The target is a DUF4183 domain-containing protein from Bacillales, possibly a single domain of it.

Target sequence: MALKIMKLAVFATTNVTANPVVSTFFYENAAQVVGAGTITIPVESFWTDTGANASTLPALTTNNSFFNVFINGIQQMGNLLAYTPGDTGTGQLVVTVPEGSTVEAGVPIVLSVTNYTPAAATDILT

The site spans strand residues Y27, E28, T38–T40, P42 and Q92, helical E44 and S45, and loop residues including A30–V33, F46, W47 and N53.

Starting antibody Fv: VH: EVQLVESGGGLVQPGGSLRLSCAASGYDFSGYSSNWVRQAPGKGLEWVGDITPGNDEINYNQNFKDRFTISRDKSKNTAYLQMNSLRAEDTAVYYCARAFPKGRGGFIIDYWGQGTLVTVSS VL: DIQMTQSPSSLSASVGDRVTITCRASESISDDGHNYLNWFQQKPGKAPKLLIYSASRLQSGVPSRFSGSGSGTDFTLTISSLQPEDFATYYCHQNYDTIQAFGQGTKVEIK

Here is the predicted structure of the unmutated complex.
């Protein structure tokens, strides 16, 4: 007598949502920095995209986030950037200005932070 | 909480020297300017100078440039005012103050210490 | 150097009065529509306190009865309804030049 094993017919449908949240921060450089040097921007020195004073740099969602920094419209390499999330007194952005470079007073610096909270819902039909 | 605590004031003879300290807490010192402002008894405020973030550029009121030196130590979160060749007219309360960078508004002084009294007399 | 002159040097007013203090810079302290003029309040025996920055922007925690206006060389601090706690000396300040300066102060006394 041979044993017969019945395979279960399983059908799955998965709905995925990315759920992005973008926070944009605007700053005009207050003082010329001639490289080698740094520009440190406390969170309260930024404006939000509505023109209000910023009070919090958001935490970066683990493995589901990125940030970009633009100086005078030019995206900056990540190795020149240090992002510290937090409220007033803690949150800041540090931009390294390499030797041979200068960032003038009044130059716009834009920080864009993107966080995702992905979700998946799976329905199984048998 | 932001706090600035001046120290090092006291009585000194004319021609003497003092170093004032300003210990900062509750914020990252390196993102802000540090200012020294003095007030002689019964008189108004007189800006002494500042040190700004980035290249640590130091600016002085012309009246003090040859006698006073501003510095800071980011590792100790402390600013300093070295005063040399002191005169009787240097008798004042010396304040330290921080200023935050606000782009086109420049550096805006927003917090002050309580001040330390320097008295220059024989 | 940019000199800052306040007027009046002192004034007496009653609680509830509207008070106006003026500040004049020896040269323009405005650039690109931005004003480098700040106002501070100092009570006897205390450190100064920021009231208004950039001529007209109210610092957090400052009562709305305080307001600032002006541009170029002429600036005004207004207290719309004077309160007993507003008895103090008021200073204007310019941060336009790398060499900063305060006005001589205006003492506000209760009549």
């Amino acid at each position: 007598m041979a044993l017969k094993i019945m395979k279960l017919a399983v059908f799955a449908t998965t709905n995925v949502t990315a759920n992005p949240v973008v926070s944009t921060f605007f700053y005009e450089n207050a003082a010329q920095v001639v490289g080698a040097g740094t520009i440190t921007i406390p969170v309260e020195s930024f404006w939000t995209d509505t023109g209000a004073n910023a009070s919090t740099l958001p935490a970066l969602t683990t493995n589901n986030s990125f940030f970009n920094v633009f100086i005078n419209g030019i995206q900056q390499m990540g190795n020149l950037l240090a992002y510290t999330p937090g409220d007033t007194g803690t949150g800041q952005l540090v931009v390294t200005v390499p030797e041979g470079s200068t960032v003038e007073a009044g130059v716009p610096i834009v920080l864009s932070v993107t966080n995702y909270t992905p979700a998946a819902a799976t329905d199984i039909l048998t | 909480e932001v706090q600035l605590v001046e120290s090092g004031g006291g009585l000194v003879q004319p021609g003497g020297s003092l170093r004032l300290s300003c210990a900062a807490s509750g914020y990252d010192f390196s993102g802000y300017s540090s200012n020294w402002v003095r007030q002689a008894p019964g008189k108004g405020l007189e800006w002494v100078g500042d040190i700004t973030p980035g290249n640590d550029e130091i600016n002085y009121n012309q009246n003090f440039k040859d006698r006073f030196t501003i510095s800071r130590d980011k590792s100790k979160n402390t600013a300093y005012l070295q005063m040399n060749s002191l005169r009787a007219e240097d008798t004042a309360v010396y304040y330290c103050a921080r200023a935050f960078p606000k782009g086109r508004g420049g550096f805006i002084i927003d917090y002050w210490g309580q001040g330390t009294l320097v008295t220059v007399s024989s | 150097d940019i000199q800052m002159t306040q007027s009046p040097s002192s004034l007496s007013a009653s609680v509830g009065d509207r008070v106006t203090i003026t500040c004049r810079a020896s040269e323009s302290i405005s650039d690109d529509g931005h004003n480098y003029l700040n106002w501070f309040q100092q009570k006897p025996g205390k450190a100064p306190k920021l009231l208004i920055y950039s001529a007209s922007r109210l610092q957090s925690g400052v009562p709305s009865r305080f307001s600032g206006s002006g541009s170029g060389t002429d600036f005004t601090l207004t207290i719309s309804s004077l309160q007993p706690e507003d008895f103090a000396t008021y200073y204007c300040h310019q941060n336009y030049d790398t060499i900063q300066a305060f006005g001589q102060g205006t003492k506000v006394e209760i009549k």

Binder residues always carry VH or VL, and unprefixed residues are the target's. Numbering is sequential along each chain. All structures and binding effects here are computed, not measured. Each mutant is made from, and compared with, the best design so far, the incumbent.

Our calculations indicate that VL S56D with VL R57P, both in CDR-L2, favors complex formation, and both are kept. VL position 56 has no steady contact before or after, while VL position 57 trades a graze of W47 for one of N53. The benefit may be indirect: VL H34 now lies against W47, and VH G105 gains a backbone hydrogen bond with A30.

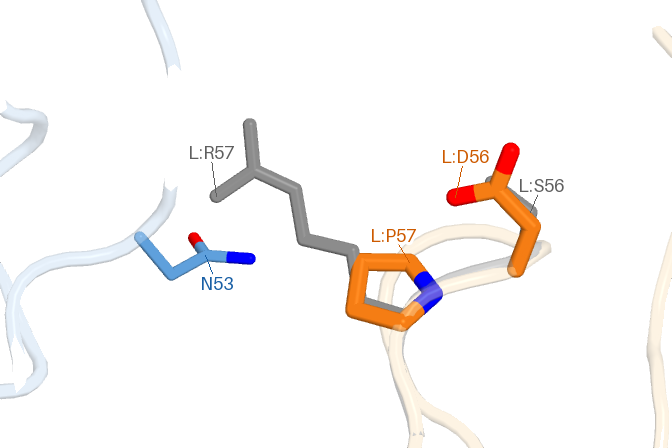
VL R57P and VL S56D with N53, the old binder overlaid on the new pose (old side chains gray, new ones orange, target residues blue). Only one of the repeated predictions is pictured each time, with dashes for its possible hydrogen bonds; the discussion ignores those that don't recur across predictions.

In the mutant with VH P53L (CDR-H2), VH F100W and VH G103L (both CDR-H3), the predicted bond with the target is far weaker than in the incumbent. Beforehand, VH F100 rests against E44, VH P53 brushes A31, and VH G103 skims E28, A30 and W47. All three grow, so crowding is plausible, but there is no reliable pose to inspect.

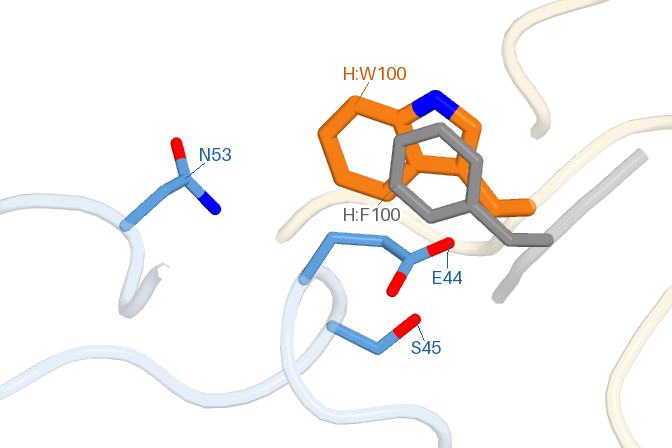
VH F100W with E44, S45 and N53.

Combining VH G31D (CDR-H1) and VH R104L (CDR-H3) reduces predicted affinity. The aspartate hydrogen-bonds to T40, which glycine only grazes. The leucine keeps arginine's contact with G106, drops A105 and bonds to E28 through its backbone. The pose shifts, however, and the hydrogen bonds from VH N55 to V34 and VH G105 to A30 break, which may outweigh the gains.

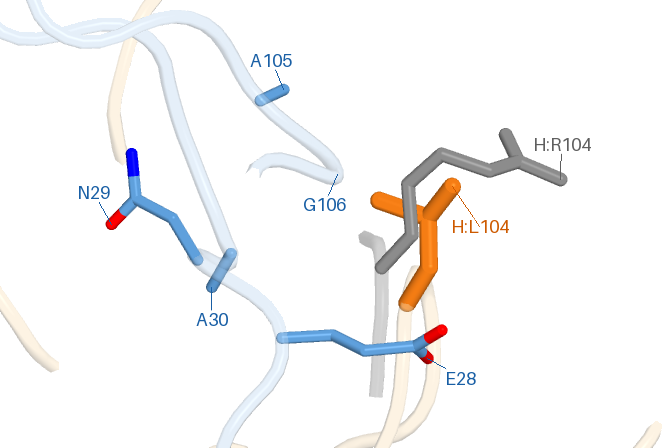
VH R104L with E28, N29, A30, A105 and G106.

VH S30P (CDR-H1) with VH K102R (CDR-H3) is expected to weaken binding greatly. The lysine hydrogen-bonds to N53 and the backbone of E44 and F46, and lies along S45 and W47. Arginine keeps only W47 and N53, suggesting that its broad guanidinium fits the backbone carbonyls less well than a compact amine. The proline loses serine's light touch on T40 and may share the blame.

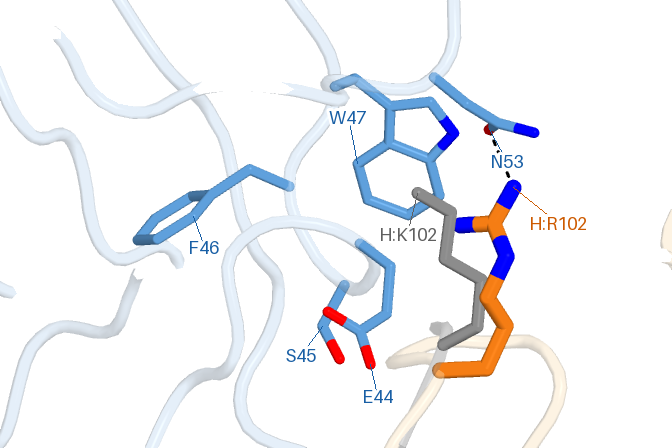
VH K102R with E44, S45, F46, W47 and N53.

Our calculations indicate that VH G54D (CDR-H2), VH R104H and VL H34R (CDR-L1) together favor complex formation, and this mutant becomes the incumbent. Where glycine skims Q32 and V33, aspartate meets I39 and hydrogen-bonds to the T40 backbone. The histidine gives up packing against A105 and G106 and just reaches E28. VL R34 retains the W47 contact and adds a salt bridge to E28. Both new polar links are plausible contributors, though neither is tested alone.

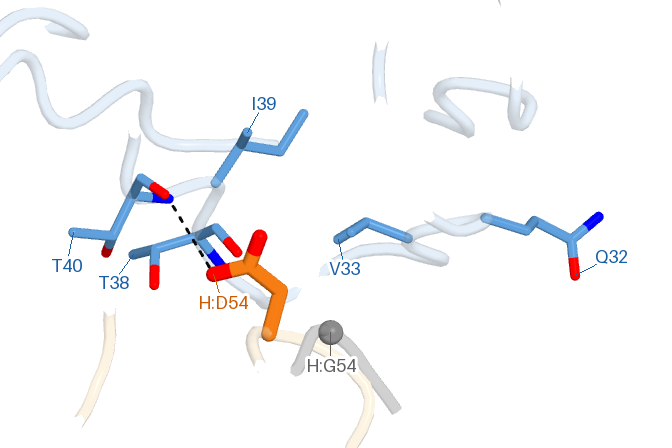
VH G54D with Q32, V33, T38, I39 and T40.

With VH D28T (CDR-H1), VH P53E and VH F107I (CDR-H3), the modelled bond is far weaker than in the incumbent. Of the replaced residues, VH D28 hydrogen-bonds to Q92, VH F107 grazes A30, and VH P53 has no steady partner. The mutant cannot be placed with confidence, so contacts do not identify the cause.

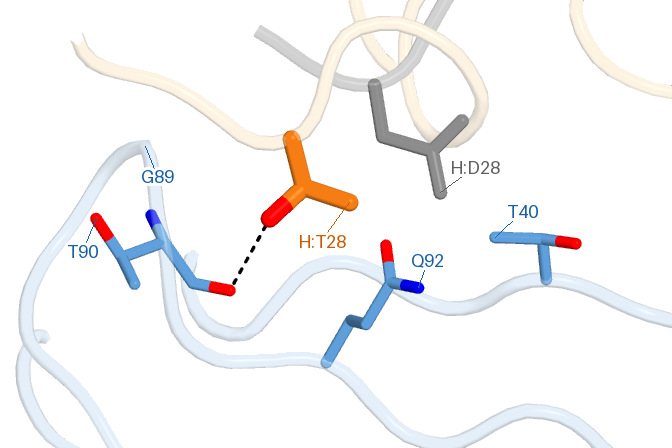
VH D28T with T40, G89, T90 and Q92.

The set VH D54H, VH P101N and VH H104Y sharply reduces predicted affinity. It replaces the aspartate at I39 and T40, the histidine near E28, and a CDR-H3 proline that sits against Y27 and A30 while its backbone bonds to S45. No dependable pose emerges. Losing both the carboxylate and the rigid ring could loosen two loops at once.

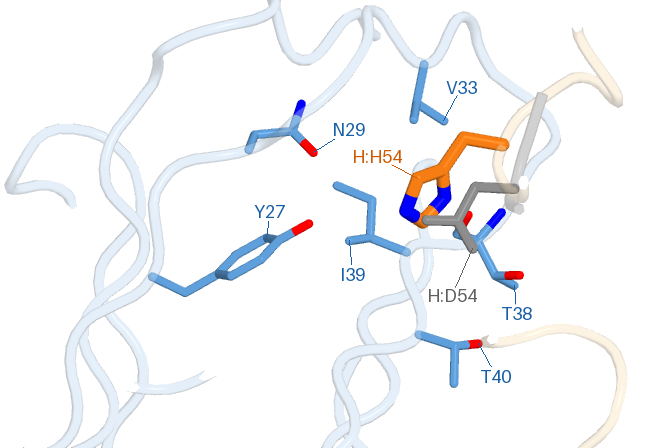
VH D54H with Y27, N29, V33, T38, I39 and T40.

The expectation for VH Y27E and VH S30A (CDR-H1) with VH G105P (CDR-H3) is much weaker binding. The original residues only brush G89, T40 and A30, respectively, and the new pose is uncertain, so contacts explain little. Charge in place of an aromatic ring, or proline in place of glycine, may distort a loop.

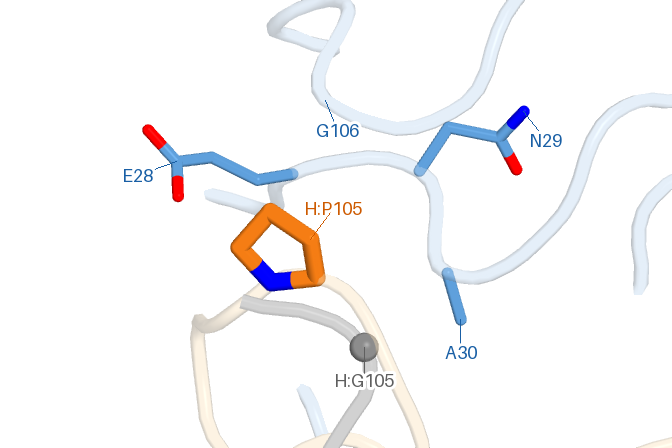
VH G105P with E28, N29, A30 and G106.

Our calculations indicate that VH P53E with VH H104R strongly disfavors complex formation. The proline has no steady contact, the histidine only a marginal one with E28, and the mutant gives no trustworthy pose. Earlier incumbents accommodate VH R104, so suspicion leans toward the glutamate, perhaps through a change in CDR-H2 shape.

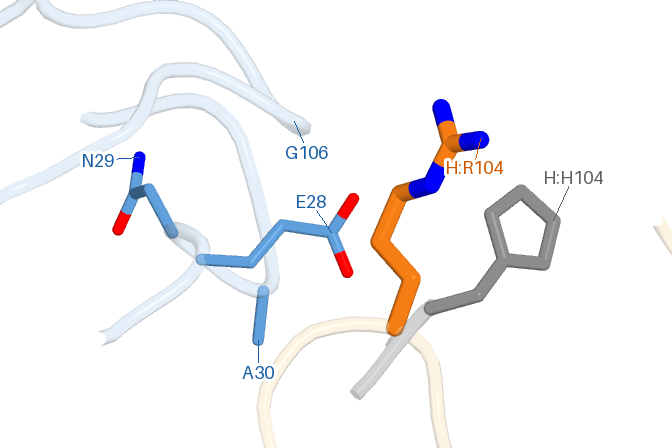
VH H104R with E28, N29, A30 and G106.

In the VH S30P, VH H104S mutant, the computed bond is far weaker than in the incumbent. The new serine improves on histidine's marginal contact, hydrogen-bonding to E28 and G106. The proline loses a faint contact with T40, and VH P101 leaves A30. These changes hardly explain so large a drop, but VH S30P now appears in two heavy losses and may strain CDR-H1.

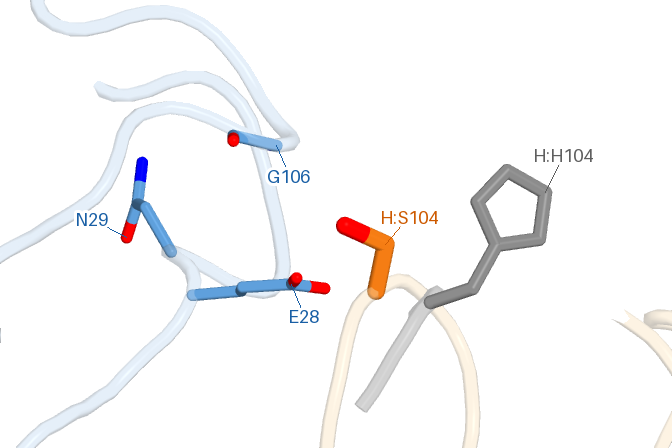
VH H104S with E28, N29 and G106.

Together, VH D28T, VH E57K (CDR-H2) and VL Q100G (CDR-L3) enhance predicted affinity and are carried forward. Threonine keeps the hydrogen bond to Q92 with less packing, and the other two positions have no steady contact in either form. VH N55 gains packing with A31, VH K102 with N53, and the VH H104 backbone bonds to E28. Meanwhile, VL R34 loses its salt bridge and VL Y53 its hydrogen bond to N53. A less negative binder may suit a site bearing E28 and E44, though no single mutation can be credited.

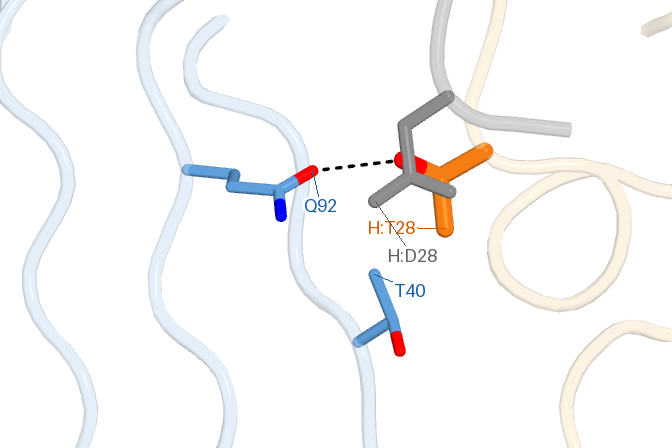
VH D28T with T40 and Q92.

VH S33G (CDR-H1), VH P53E and VH H104R are jointly expected to weaken binding. VH position 33 makes no steady contact either way. Glutamate lies against T40, whereas proline grazes A31, and arginine loses the backbone bond to E28. VH T28 switches from Q92 to G89, VH D54 loses its packing with I39, and VH N55 its packing with A31. The new contacts apparently do not repay these losses.

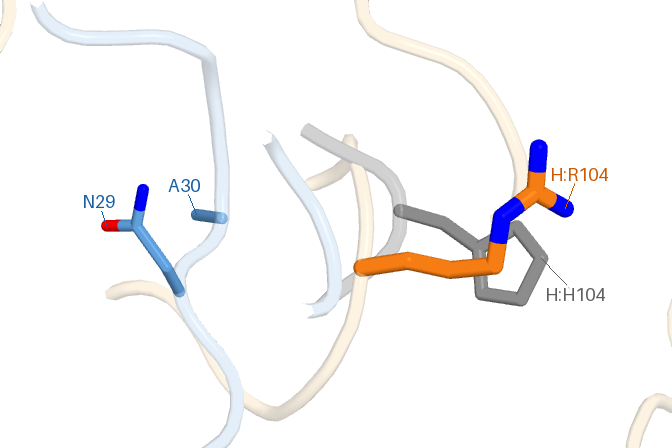
VH H104R with N29 and A30, the old binder overlaid on the new pose.

Our calculations indicate that VH P53E and VH H104R with the framework mutation VL Y53L disfavor complex formation. Leucine sits against N53 as tyrosine does, and glutamate merely brushes T40. The links to E28, Q92 and A31 are lost again, along with the VH N55 hydrogen bond to Q32. The repetition points to the shared VH pair, which also loses on its own in an earlier background.

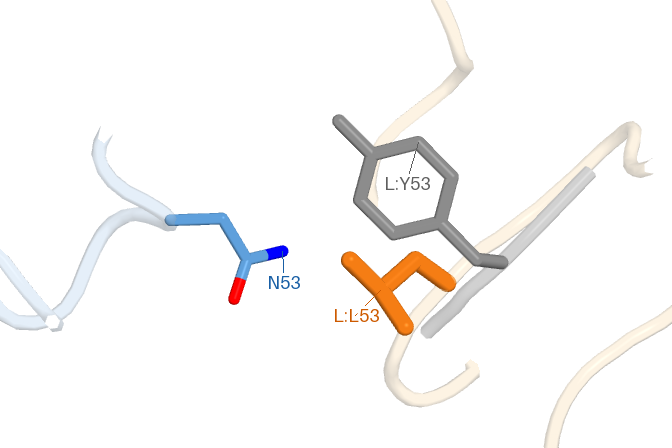
VL Y53L with N53.

In the mutant with VL S54G (CDR-L2) and VL N95S (CDR-L3), the predicted bond is stronger than in the incumbent, so both are kept. Glycine gives up a faint contact with N53, VL position 95 has no steady partner before or after, and VH K102 loses its packing with N53. The contacts do not explain this gain.

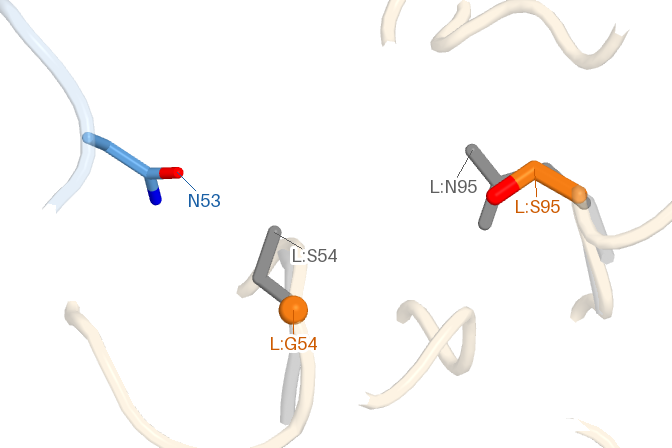
VL S54G and VL N95S with N53.

This last mutant is the best overall, with a confidently modelled interface and far better predicted binding than the start. It carries VH D28T, VH G54D, VH E57K and VH R104H, plus VL H34R, VL S54G, VL S56D, VL R57P, VL N95S and VL Q100G.

Final design: VH: EVQLVESGGGLVQPGGSLRLSCAASGYTFSGYSSNWVRQAPGKGLEWVGDITPDNDKINYNQNFKDRFTISRDKSKNTAYLQMNSLRAEDTAVYYCARAFPKGHGGFIIDYWGQGTLVTVSS VL: DIQMTQSPSSLSASVGDRVTITCRASESISDDGRNYLNWFQQKPGKAPKLLIYGADPLQSGVPSRFSGSGSGTDFTLTISSLQPEDFATYYCHQSYDTIGAFGQGTKVEIK

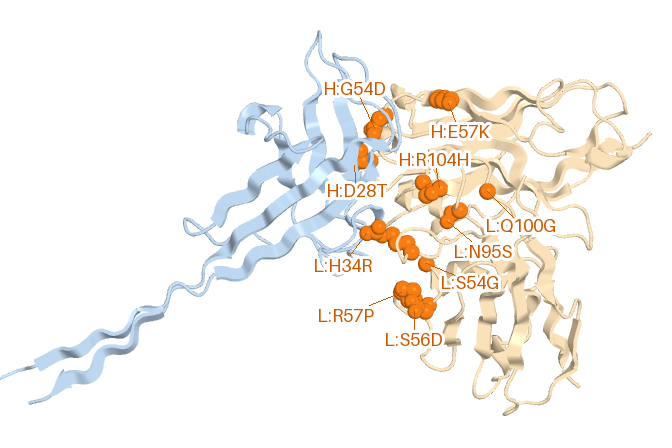
The final complex, with the target pale blue, the binder pale orange and side chains that differ from the start as orange spheres.

The predictions favor a binder centered on the target's E44–W47 stretch. E44 takes a salt bridge from VH R98, a hydrogen bond from VH Y32 and aromatic packing from VH F100, despite the like charge of VH D110 nearby. The compact ring of VH P101 fits against Y27, A30 and S45, and VH K102 offers an amine to the backbone of E44 and F46.

Around that core, the favored design uses short polar side chains: VH T28 for Q92, VH D54 for the T40 backbone and VH N55 for the Q32 backbone. VH H104 meets E28 through its backbone, while the larger VL R34 and VL Y53 cover W47 and N53.

The predictions argue against proline at VH positions 30 and 105, added bulk at VH positions 100, 102 and 103, and replacing VH P53 or VH P101, although each was tested only alongside other mutations. Extra hydrogen bonds do not reliably improve predicted binding, and loop positions with little direct contact can matter in either direction.